# Engineering a nanobody against an AMP-binding enzyme C-terminal domain

The starting design is a nanobody that rests all three of its CDR loops on the target, an AMP-binding enzyme C-terminal domain-containing protein from Pseudomonadota. All structures and outcomes here are computational predictions, not measurements.

Target sequence: MIISGGYNVYPKEVEDILNELNQIDETAVFGIPDNDLGERVAAAIVMVKNEQFNQVEIETFVNNKLARYKQPRRYVVLDSLPRNTMGKVQKNELRSKFSRP

Starting design: QVQLQESGGGLVEAGGSLRLSCLGSGLIGSLNRLGWFRQAPGKEREFVASIRWKSGVTNYADSVKGRFTISRDNAKNTVYLQMSSLKPEDTAVYYCAGFGSSGDEVWGQGTQVTVSS

The two are predicted to dock like this:
């Protein structure tokens, strides 16, 4: 659970919406530190091969499906998500890598 | 809620082939990766193969490369494992599993594959 501006944001709800997009292969939603909100919503995106990342297109889709406070405020594009040997996504590694100013 | 159901296991002679199916119910696309694991009696469960649900990118354990093929049919919510050149050491309960990004971990109940000499 992410707490952004005093609102509860559940990564799975946001991930499920992003996963509706055929151009997105994998996604992970996590919180990163924010001076104003406490945390802000971030999304790591792995694109399907030969699909180009278009943040405006993704944000337009998300805006039609999620309340504004749930919407990712940062997108990062990766070749793959960090996973342990059991295949579980390591969101702590994403938070650590992308929380730095 | 996603549920997974395996089918297609059975008894087969060494050198033979089997095709396992894994039918998903619910929002299977929320599981970014699906795969097959197996557990022989007295052994740890081990990875066999995986597939990224959307892209179809595959990965295989070294012990099955060239003999097993994982595939999926998005329209049927189904993942397949085509097993060829089967060996007695492939005997195990085969599990379908799926993994999402928020700790989603779903396992089927397993299907027995027995390879006789």
């Amino acid at each position: 659970m992410i707490i952004s501006g005093g609102y509860n944001v559940y990564p799975k709800e946001v991930e499920d919406i992003l996963n509706e997009l055929n151009q997105i292969d994998e996604t992970a939603v996590f919180g990163i530190p924010d001076n104003d909100l406490g945390e802000r919503v971030a999304a790591a995106i792995v694109m399907v091969k030969n699909e180009q990342f278009n943040q405006v297109e993704i944000e337009t889709f998300v805006n039609n499906k999620l309340a504004r406070y749930k919407q990712p405020r940062r997108y990062v594009v990766l070749d793959s998500l960090p996973r342990n040997t059991m295949g579980k996504v390591q969101k702590n590694e994403l938070r650590s890598k992308f929380s730095r100013p | 809620q996603v549920q997974l159901q395996e089918s297609g296991g059975g008894l087969v002679e060494a050198g033979g082939s089997l095709r396992l199916s894994c039918l998903g119910s619910g929002l299977i696309g929320s599981l970014n990766r699906l795969g097959w694991f197996r557990q022989a009696p007295g052994k740890e469960r081990e990875f066999v193969a995986s597939i990224r649900w959307k892209s179809g990118v595959t990965n295989y354990a070294d012990s099955v490369k060239g003999r097993f093929t994982i595939s999926r049919d998005n329209a049927k919510n189904t993942v397949y494992l085509q097993m060829s050149s089967l060996k007695p050491e492939d005997t195990a309960v085969y599990y379908c599993a799926g993994f999402g990004s928020s700790g989603d971990e779903v396992w089927g109940q397993g299907t027995q594959v027995t390879v006789s000499s």

Numbering runs sequentially along each chain, not by an antibody scheme. In CDR1, Asn32 hydrogen-bonds to target Asn19 and Arg33 pairs with target Glu26. CDR2 gathers Arg52, Lys54 and Ser55 around target Asp25. In CDR3, Ser101 and Ser102 hydrogen-bond to target Lys91, while Asp104 and Glu105 form salt bridges with target Lys12 and Lys88, respectively.

## Trial 1: Ser102→Gln

As a result of Ser102→Gln, predicted affinity decreases sharply. This CDR3 serine lies against target Lys12 and hydrogen-bonds to target Glu15 and Lys91. With glutamine the nanobody cannot be placed reliably, perhaps because the longer side chain overshoots these partners. Serine stays.

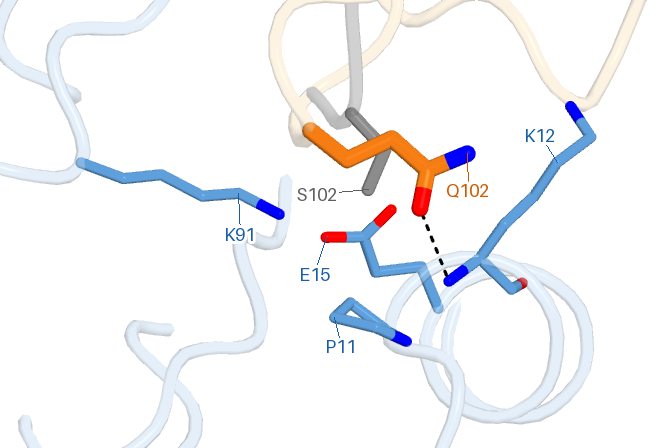
Ser102→Gln, with the old side chain gray, the new one orange, and target Lys12, Glu15 and Lys91 blue. In every panel, a dashed line is a polar contact in that particular model; the text counts only contacts that most of the models share.

## Trial 2: Leu31→Pro

Modelled binding after Leu31→Pro is better than that of the starting design, and the substitution is kept. Neither residue contacts the target steadily, although binder Arg52 now also presses against target Glu26. Proline restricts the backbone and may help indirectly by shaping CDR1.

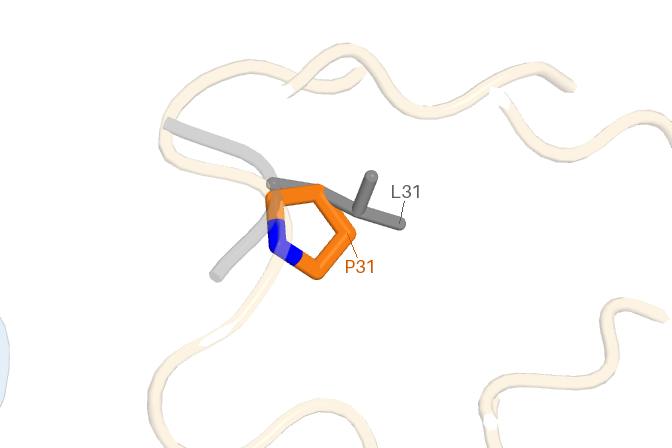
Leu31→Pro, with no target residue close enough to draw.

## Trial 3: Ile28→Thr

For Ile28→Thr, binding is expected to hold. Neither side chain at this CDR1 position makes lasting contact with the target, which may explain the indifference. Isoleucine is retained.

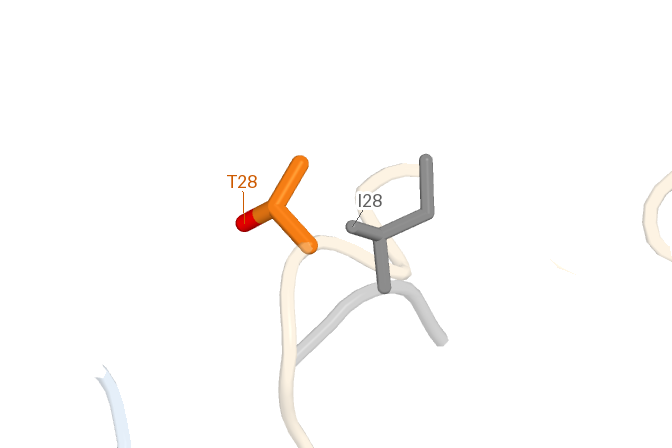
Ile28→Thr, with no target residue in range.

## Trial 4: Gly100→Ala/Ser101→Thr

The prediction for Gly100→Ala/Ser101→Thr is a severe impairment, and the pair is dropped. In CDR3, Gly100 grazes target Val89, while Ser101 nestles against target Ala28 and Val89 and bonds to the target's Thr27 backbone. The variant has no dependable pose. Either added methyl group could crowd this close fit.

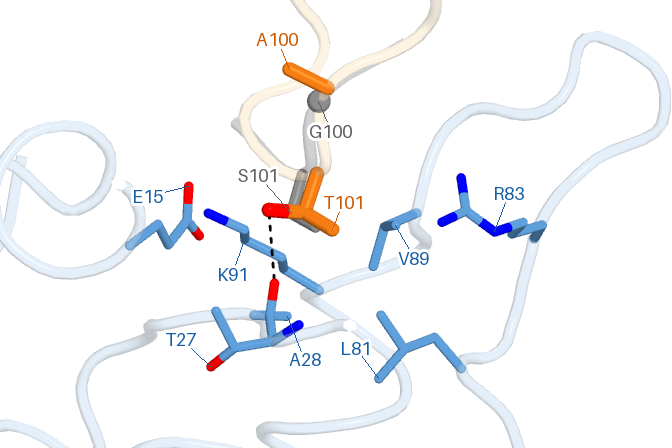
Gly100→Ala/Ser101→Thr among target Thr27, Ala28, Val89 and Lys91.

## Trial 5: Arg33→Lys/Gly100→Tyr

With Arg33→Lys/Gly100→Tyr, computed affinity decreases steeply, so neither is kept. Binder Arg33 normally pairs with target Glu26 and lies along target Arg83, but the variant's placement is uncertain. Lysine keeps the charge without arginine's flat guanidinium group, and tyrosine adds considerable bulk. Either could be responsible.

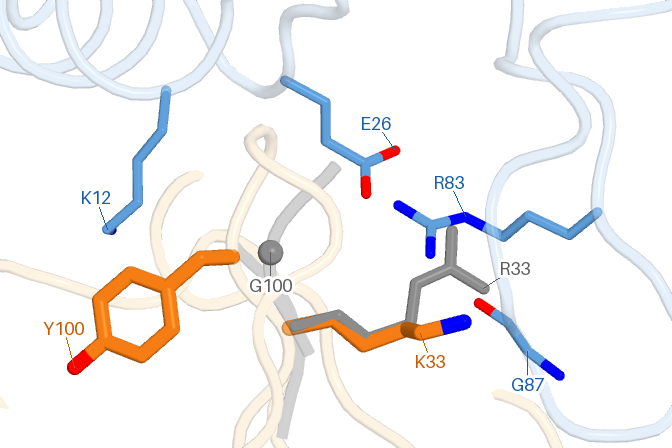
Arg33→Lys/Gly100→Tyr laid onto the earlier design's pose, near target Lys12, Glu26, Arg83 and Gly87.

## Trial 6: Asn32→Gly/Ser102→Asp

Predicted binding after Asn32→Gly/Ser102→Asp is far worse than that of the best design so far. No convincing complex emerges, and the pair is discarded. Glycine removes the amide that bonds to target Asn19, while aspartate brings a possibly repulsive charge toward target Glu15.

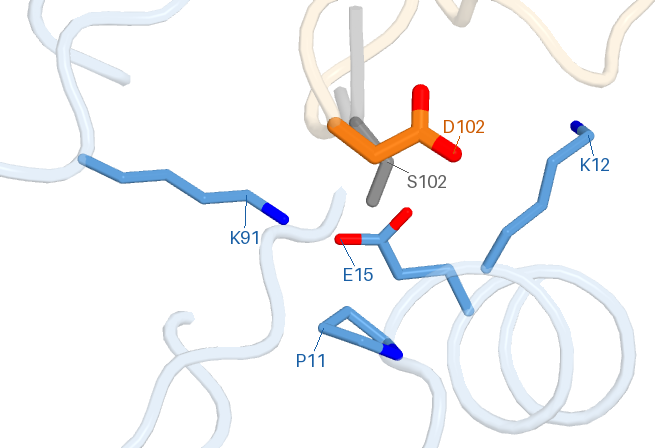
Ser102→Asp beside target Lys12, Glu15 and Lys91.

## Trial 7: Gly29→Asn/Arg33→Tyr/Gly100→Leu

For Gly29→Asn/Arg33→Tyr/Gly100→Leu, binding is expected to fall greatly, and none is adopted. The glycines only skim target Asn19 and Val89, whereas the arginine supplies a salt bridge to target Glu26 that tyrosine cannot. The variant lacks a trustworthy pose, and the individual effects cannot be separated.

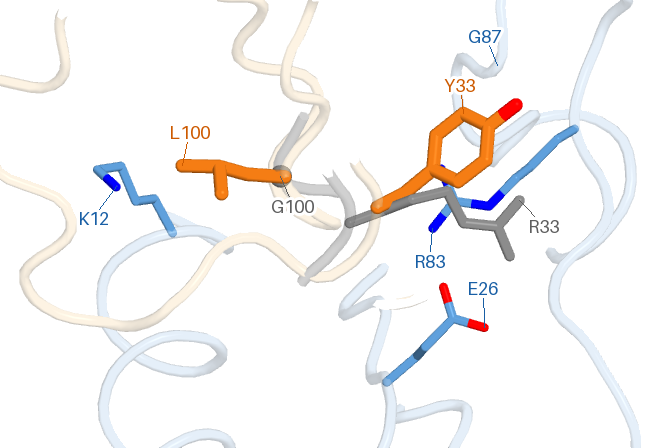
Arg33→Tyr/Gly100→Leu near target Lys12, Glu26, Arg83 and Gly87.

## Trial 8: Asn32→Gln

Asn32→Gln is a predicted improvement and is carried forward. Glutamine preserves the hydrogen bond to target Asn19 and the contact with target Glu26, adding packing against Asn19 and a bond to the target's Thr27 backbone. Its extra methylene plausibly gives the same amide chemistry a more useful reach.

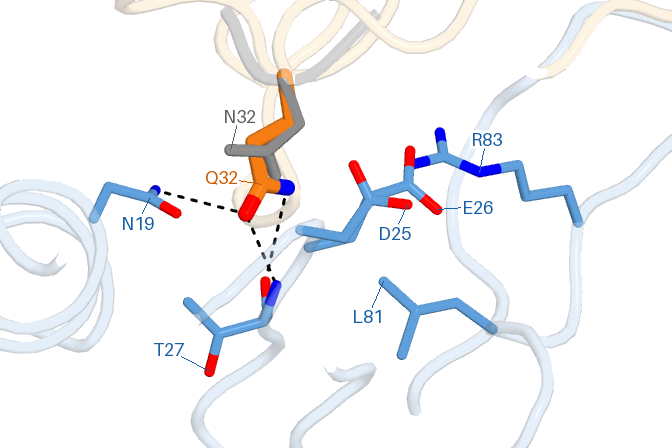
Asn32→Gln with target Asn19, Glu26 and Thr27.

## Trial 9: Ser102→Ala

As a result of Ser102→Ala, modelled affinity drops heavily, so serine remains. Alanine still touches target Lys12 but forfeits the hydrogen bonds to target Glu15 and Lys91, and binder Gln32 loses its bond to target Asn19. Small size alone seems insufficient here without the hydroxyl.

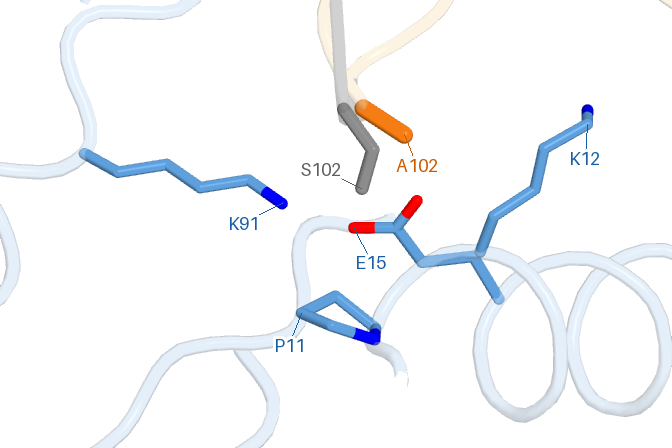
Ser102→Ala facing target Lys12, Glu15 and Lys91.

## Trial 10: Gly100→Ser

Computed binding after Gly100→Ser is much worse than that of the best design so far, which keeps glycine. Glycine brushes target Arg83 and Val89, whereas serine finds no stable partner. Binder Gln32 and Ser102 also lose bonds to target Asn19 and Lys91, suggesting that even a small side chain disturbs the loop's seating.

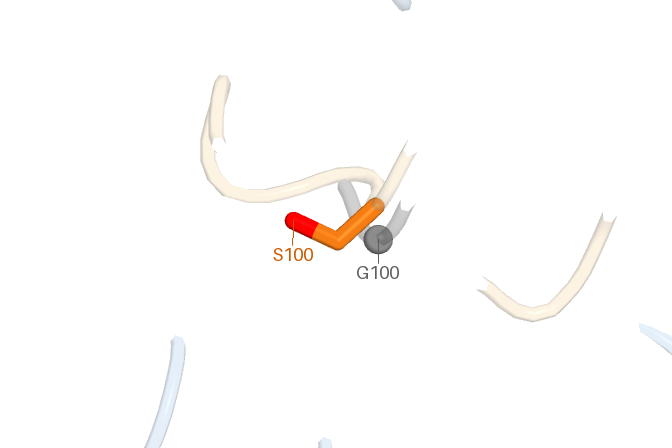
Gly100→Ser, with no target residue near enough to show.

## Trial 11: Ser55→Phe/Phe99→Val

For Ser55→Phe/Phe99→Val, binding is expected to fall sharply, and both are set aside. In CDR2, Phe55 trades hydrogen bonding to target Asp25 for contact with target Val48. In CDR3, Val99 settles against target Gly87 and Lys88, replacing phenylalanine's glancing contacts. The nanobody shifts, and its Gln32 leaves target Asn19 and Glu26. The new packing apparently cannot repay these losses.

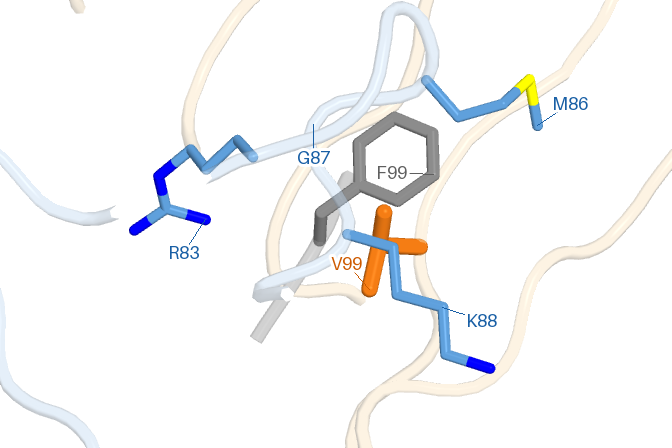
Phe99→Val near target Arg83, Met86, Gly87 and Lys88.

## Trial 12: Ser30→Leu

The prediction for Ser30→Leu is an improvement, and leucine joins the design. The CDR1 serine lightly touches target Lys12 and Asp16, leucine has no persistent contact, and binder Gln32 stops packing against target Asn19. These contacts do not explain the gain.

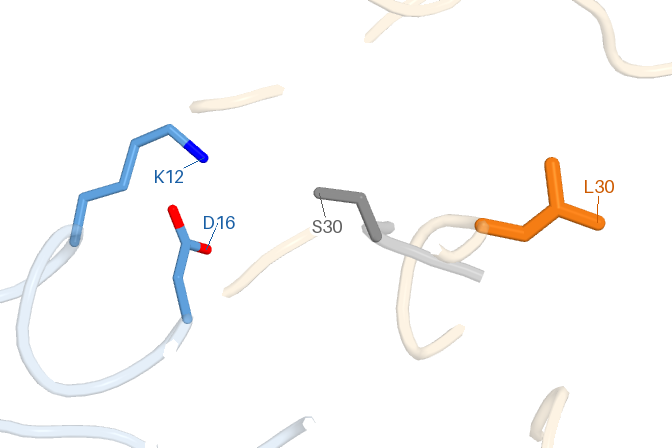
Ser30→Leu near target Lys12 and Asp16.

## Trial 13: Ser55→Asn

With Ser55→Asn, predicted affinity decreases greatly, so serine stays. Serine bonds to target Asp25 through backbone and side chain alike. Asparagine lies against Asp25 and bonds only through its side chain, while binder Arg52 loses its packing there. The larger residue may loosen CDR2's fit.

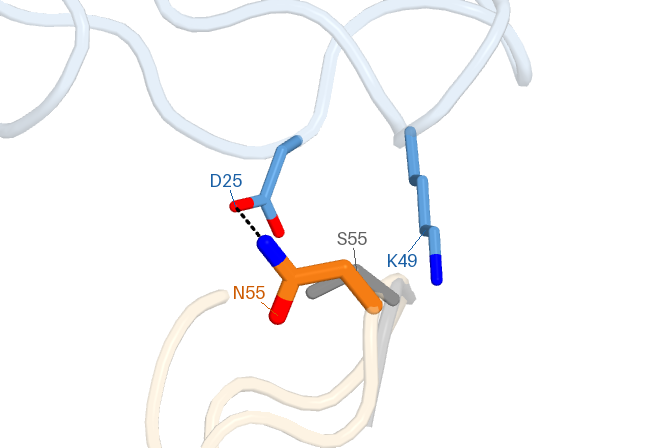
Ser55→Asn beside target Asp25 and Lys49.

## Trial 14: Ser55→Thr

Modelled binding after Ser55→Thr is far worse than that of the best design so far, and threonine is rejected. Despite its hydroxyl, it rests against target Asp25 and Val48 without hydrogen bonding, and binder Arg52 and Lys54 lose packing on Asp25. The branched side chain probably spoils the close approach serine allows.

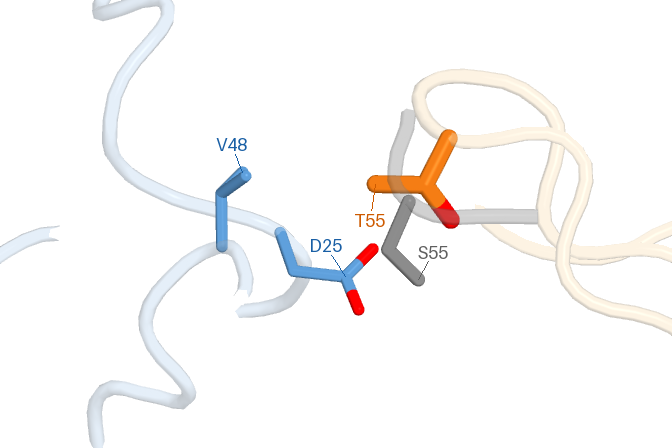
Ser55→Thr beside target Asp25 and Val48.

## Trial 15: Arg52→His

For Arg52→His, binding is expected to fall steeply, so arginine is retained. It forms salt bridges with target Asp25 and Glu26 and reaches the target's Asp79 backbone. Histidine yields no reliable pose, presumably because a shorter, mostly neutral side chain cannot serve this acidic patch.

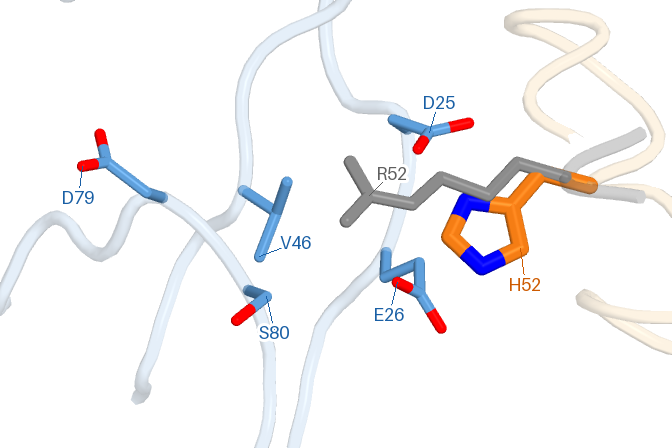
Arg52→His with target Asp25, Glu26 and Asp79.

## Trial 16: Phe99→Met/Glu105→Thr

Phe99→Met/Glu105→Thr is a computed improvement, and both are kept. Phenylalanine by now lies against target Met86 and Gly87, whereas methionine merely grazes Met86. Threonine gives up the salt bridge to target Lys88. Binder Asp104 is no longer near the like-charged target Glu15, which may help, but the direct contacts do not explain the gain.

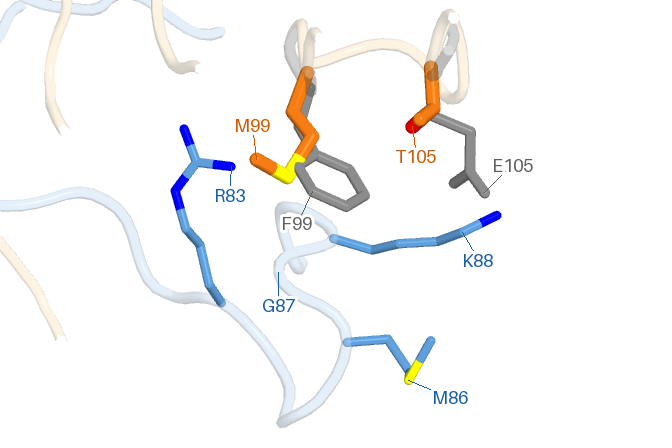
Phe99→Met/Glu105→Thr near target Met86, Gly87 and Lys88.

## Trial 17: Gly29→Phe/Leu34→Met/Gly103→Asn

As a result of Gly29→Phe/Leu34→Met/Gly103→Asn, predicted affinity increases, and all are carried forward. The CDR1 positions have no steady contact before or after, while Asn103 in CDR3 gains a hydrogen bond to target Lys88. Target Asn19 exchanges its bond with binder Gln32 for bonds with the binder's Leu30 backbone and Lys54. No single substitution can be credited.

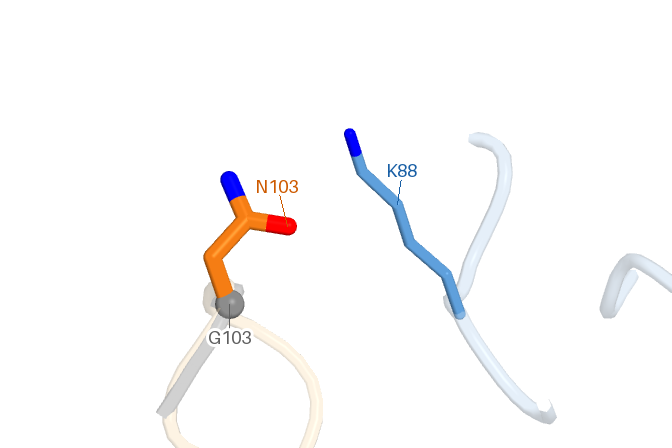
Gly103→Asn beside target Lys88.

## Trial 18: Asp104→Ser

Computed binding after Asp104→Ser is worse than that of the best design so far, so aspartate remains. Serine removes a like charge near target Asp16 but sacrifices the salt bridge and packing with target Lys12. Together with contacts lost by binder Lys54 and Gly100, this seems to outweigh new hydrogen bonds from binder Ser101 and Ser102.

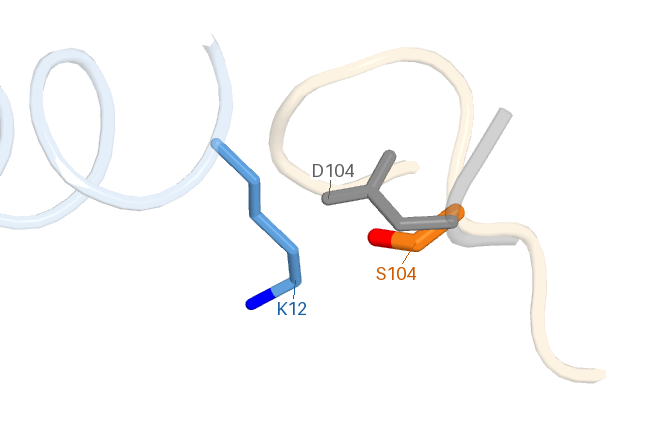
Asp104→Ser beside target Lys12.

## Trial 19: Leu30→Tyr/Ser102→Asp

For Leu30→Tyr/Ser102→Asp, binding is expected to fall heavily, and neither is kept. Binder Tyr30 lacks leucine's backbone bond to target Asn19. Binder Asp102 pairs with target Lys88 but loses serine's hydrogen bonds to target Glu15 and Lys91. Either loss could contribute.

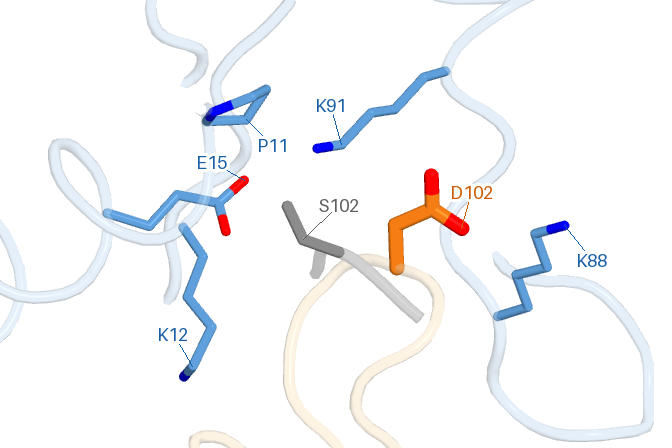
Ser102→Asp among target Lys12, Glu15, Lys88 and Lys91.

## The final design and what the target wants

The best design overall comes from trial 17 and is predicted to bind far better than the start, with a confidently modelled interface. It carries Gly29→Phe/Ser30→Leu/Leu31→Pro/Asn32→Gln/Leu34→Met/Phe99→Met/Gly103→Asn/Glu105→Thr.

Final design: QVQLQESGGGLVEAGGSLRLSCLGSGLIFLPQRMGWFRQAPGKEREFVASIRWKSGVTNYADSVKGRFTISRDNAKNTVYLQMSSLKPEDTAVYYCAGMGSSNDTVWGQGTQVTVSS

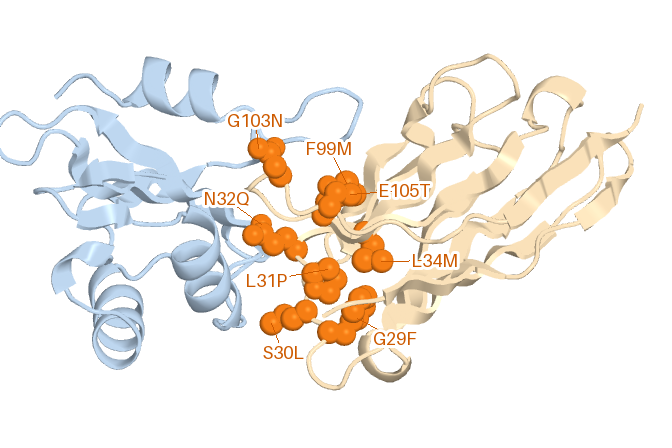
The final complex, with the target pale blue, the binder pale orange, and side chains that differ from the start as orange spheres.

The predictions favor long, positive side chains at binder positions 33 and 52, facing the target's acidic Asp25 and Glu26 patch, and aspartate at binder 104, facing target Lys12. They favor glutamine at binder 32, reaching the target's Thr27 backbone, serine's small hydroxyl at binder 55 and 102, and glycine at binder 100. Binder Lys54, Ser101 and Asn103 add hydrogen bonds, and framework Phe37, Arg45 and Trp107 gather around target Met86, although none is tested alone.

The predictions disfavor adding bulk at binder 55, 100 or 102, removing the hydroxyl at 102, and giving up the charge at 52 or 104. They leave more room for change at the edges of the interface, particularly binder positions 28 to 31, where gains can arise without new direct contacts.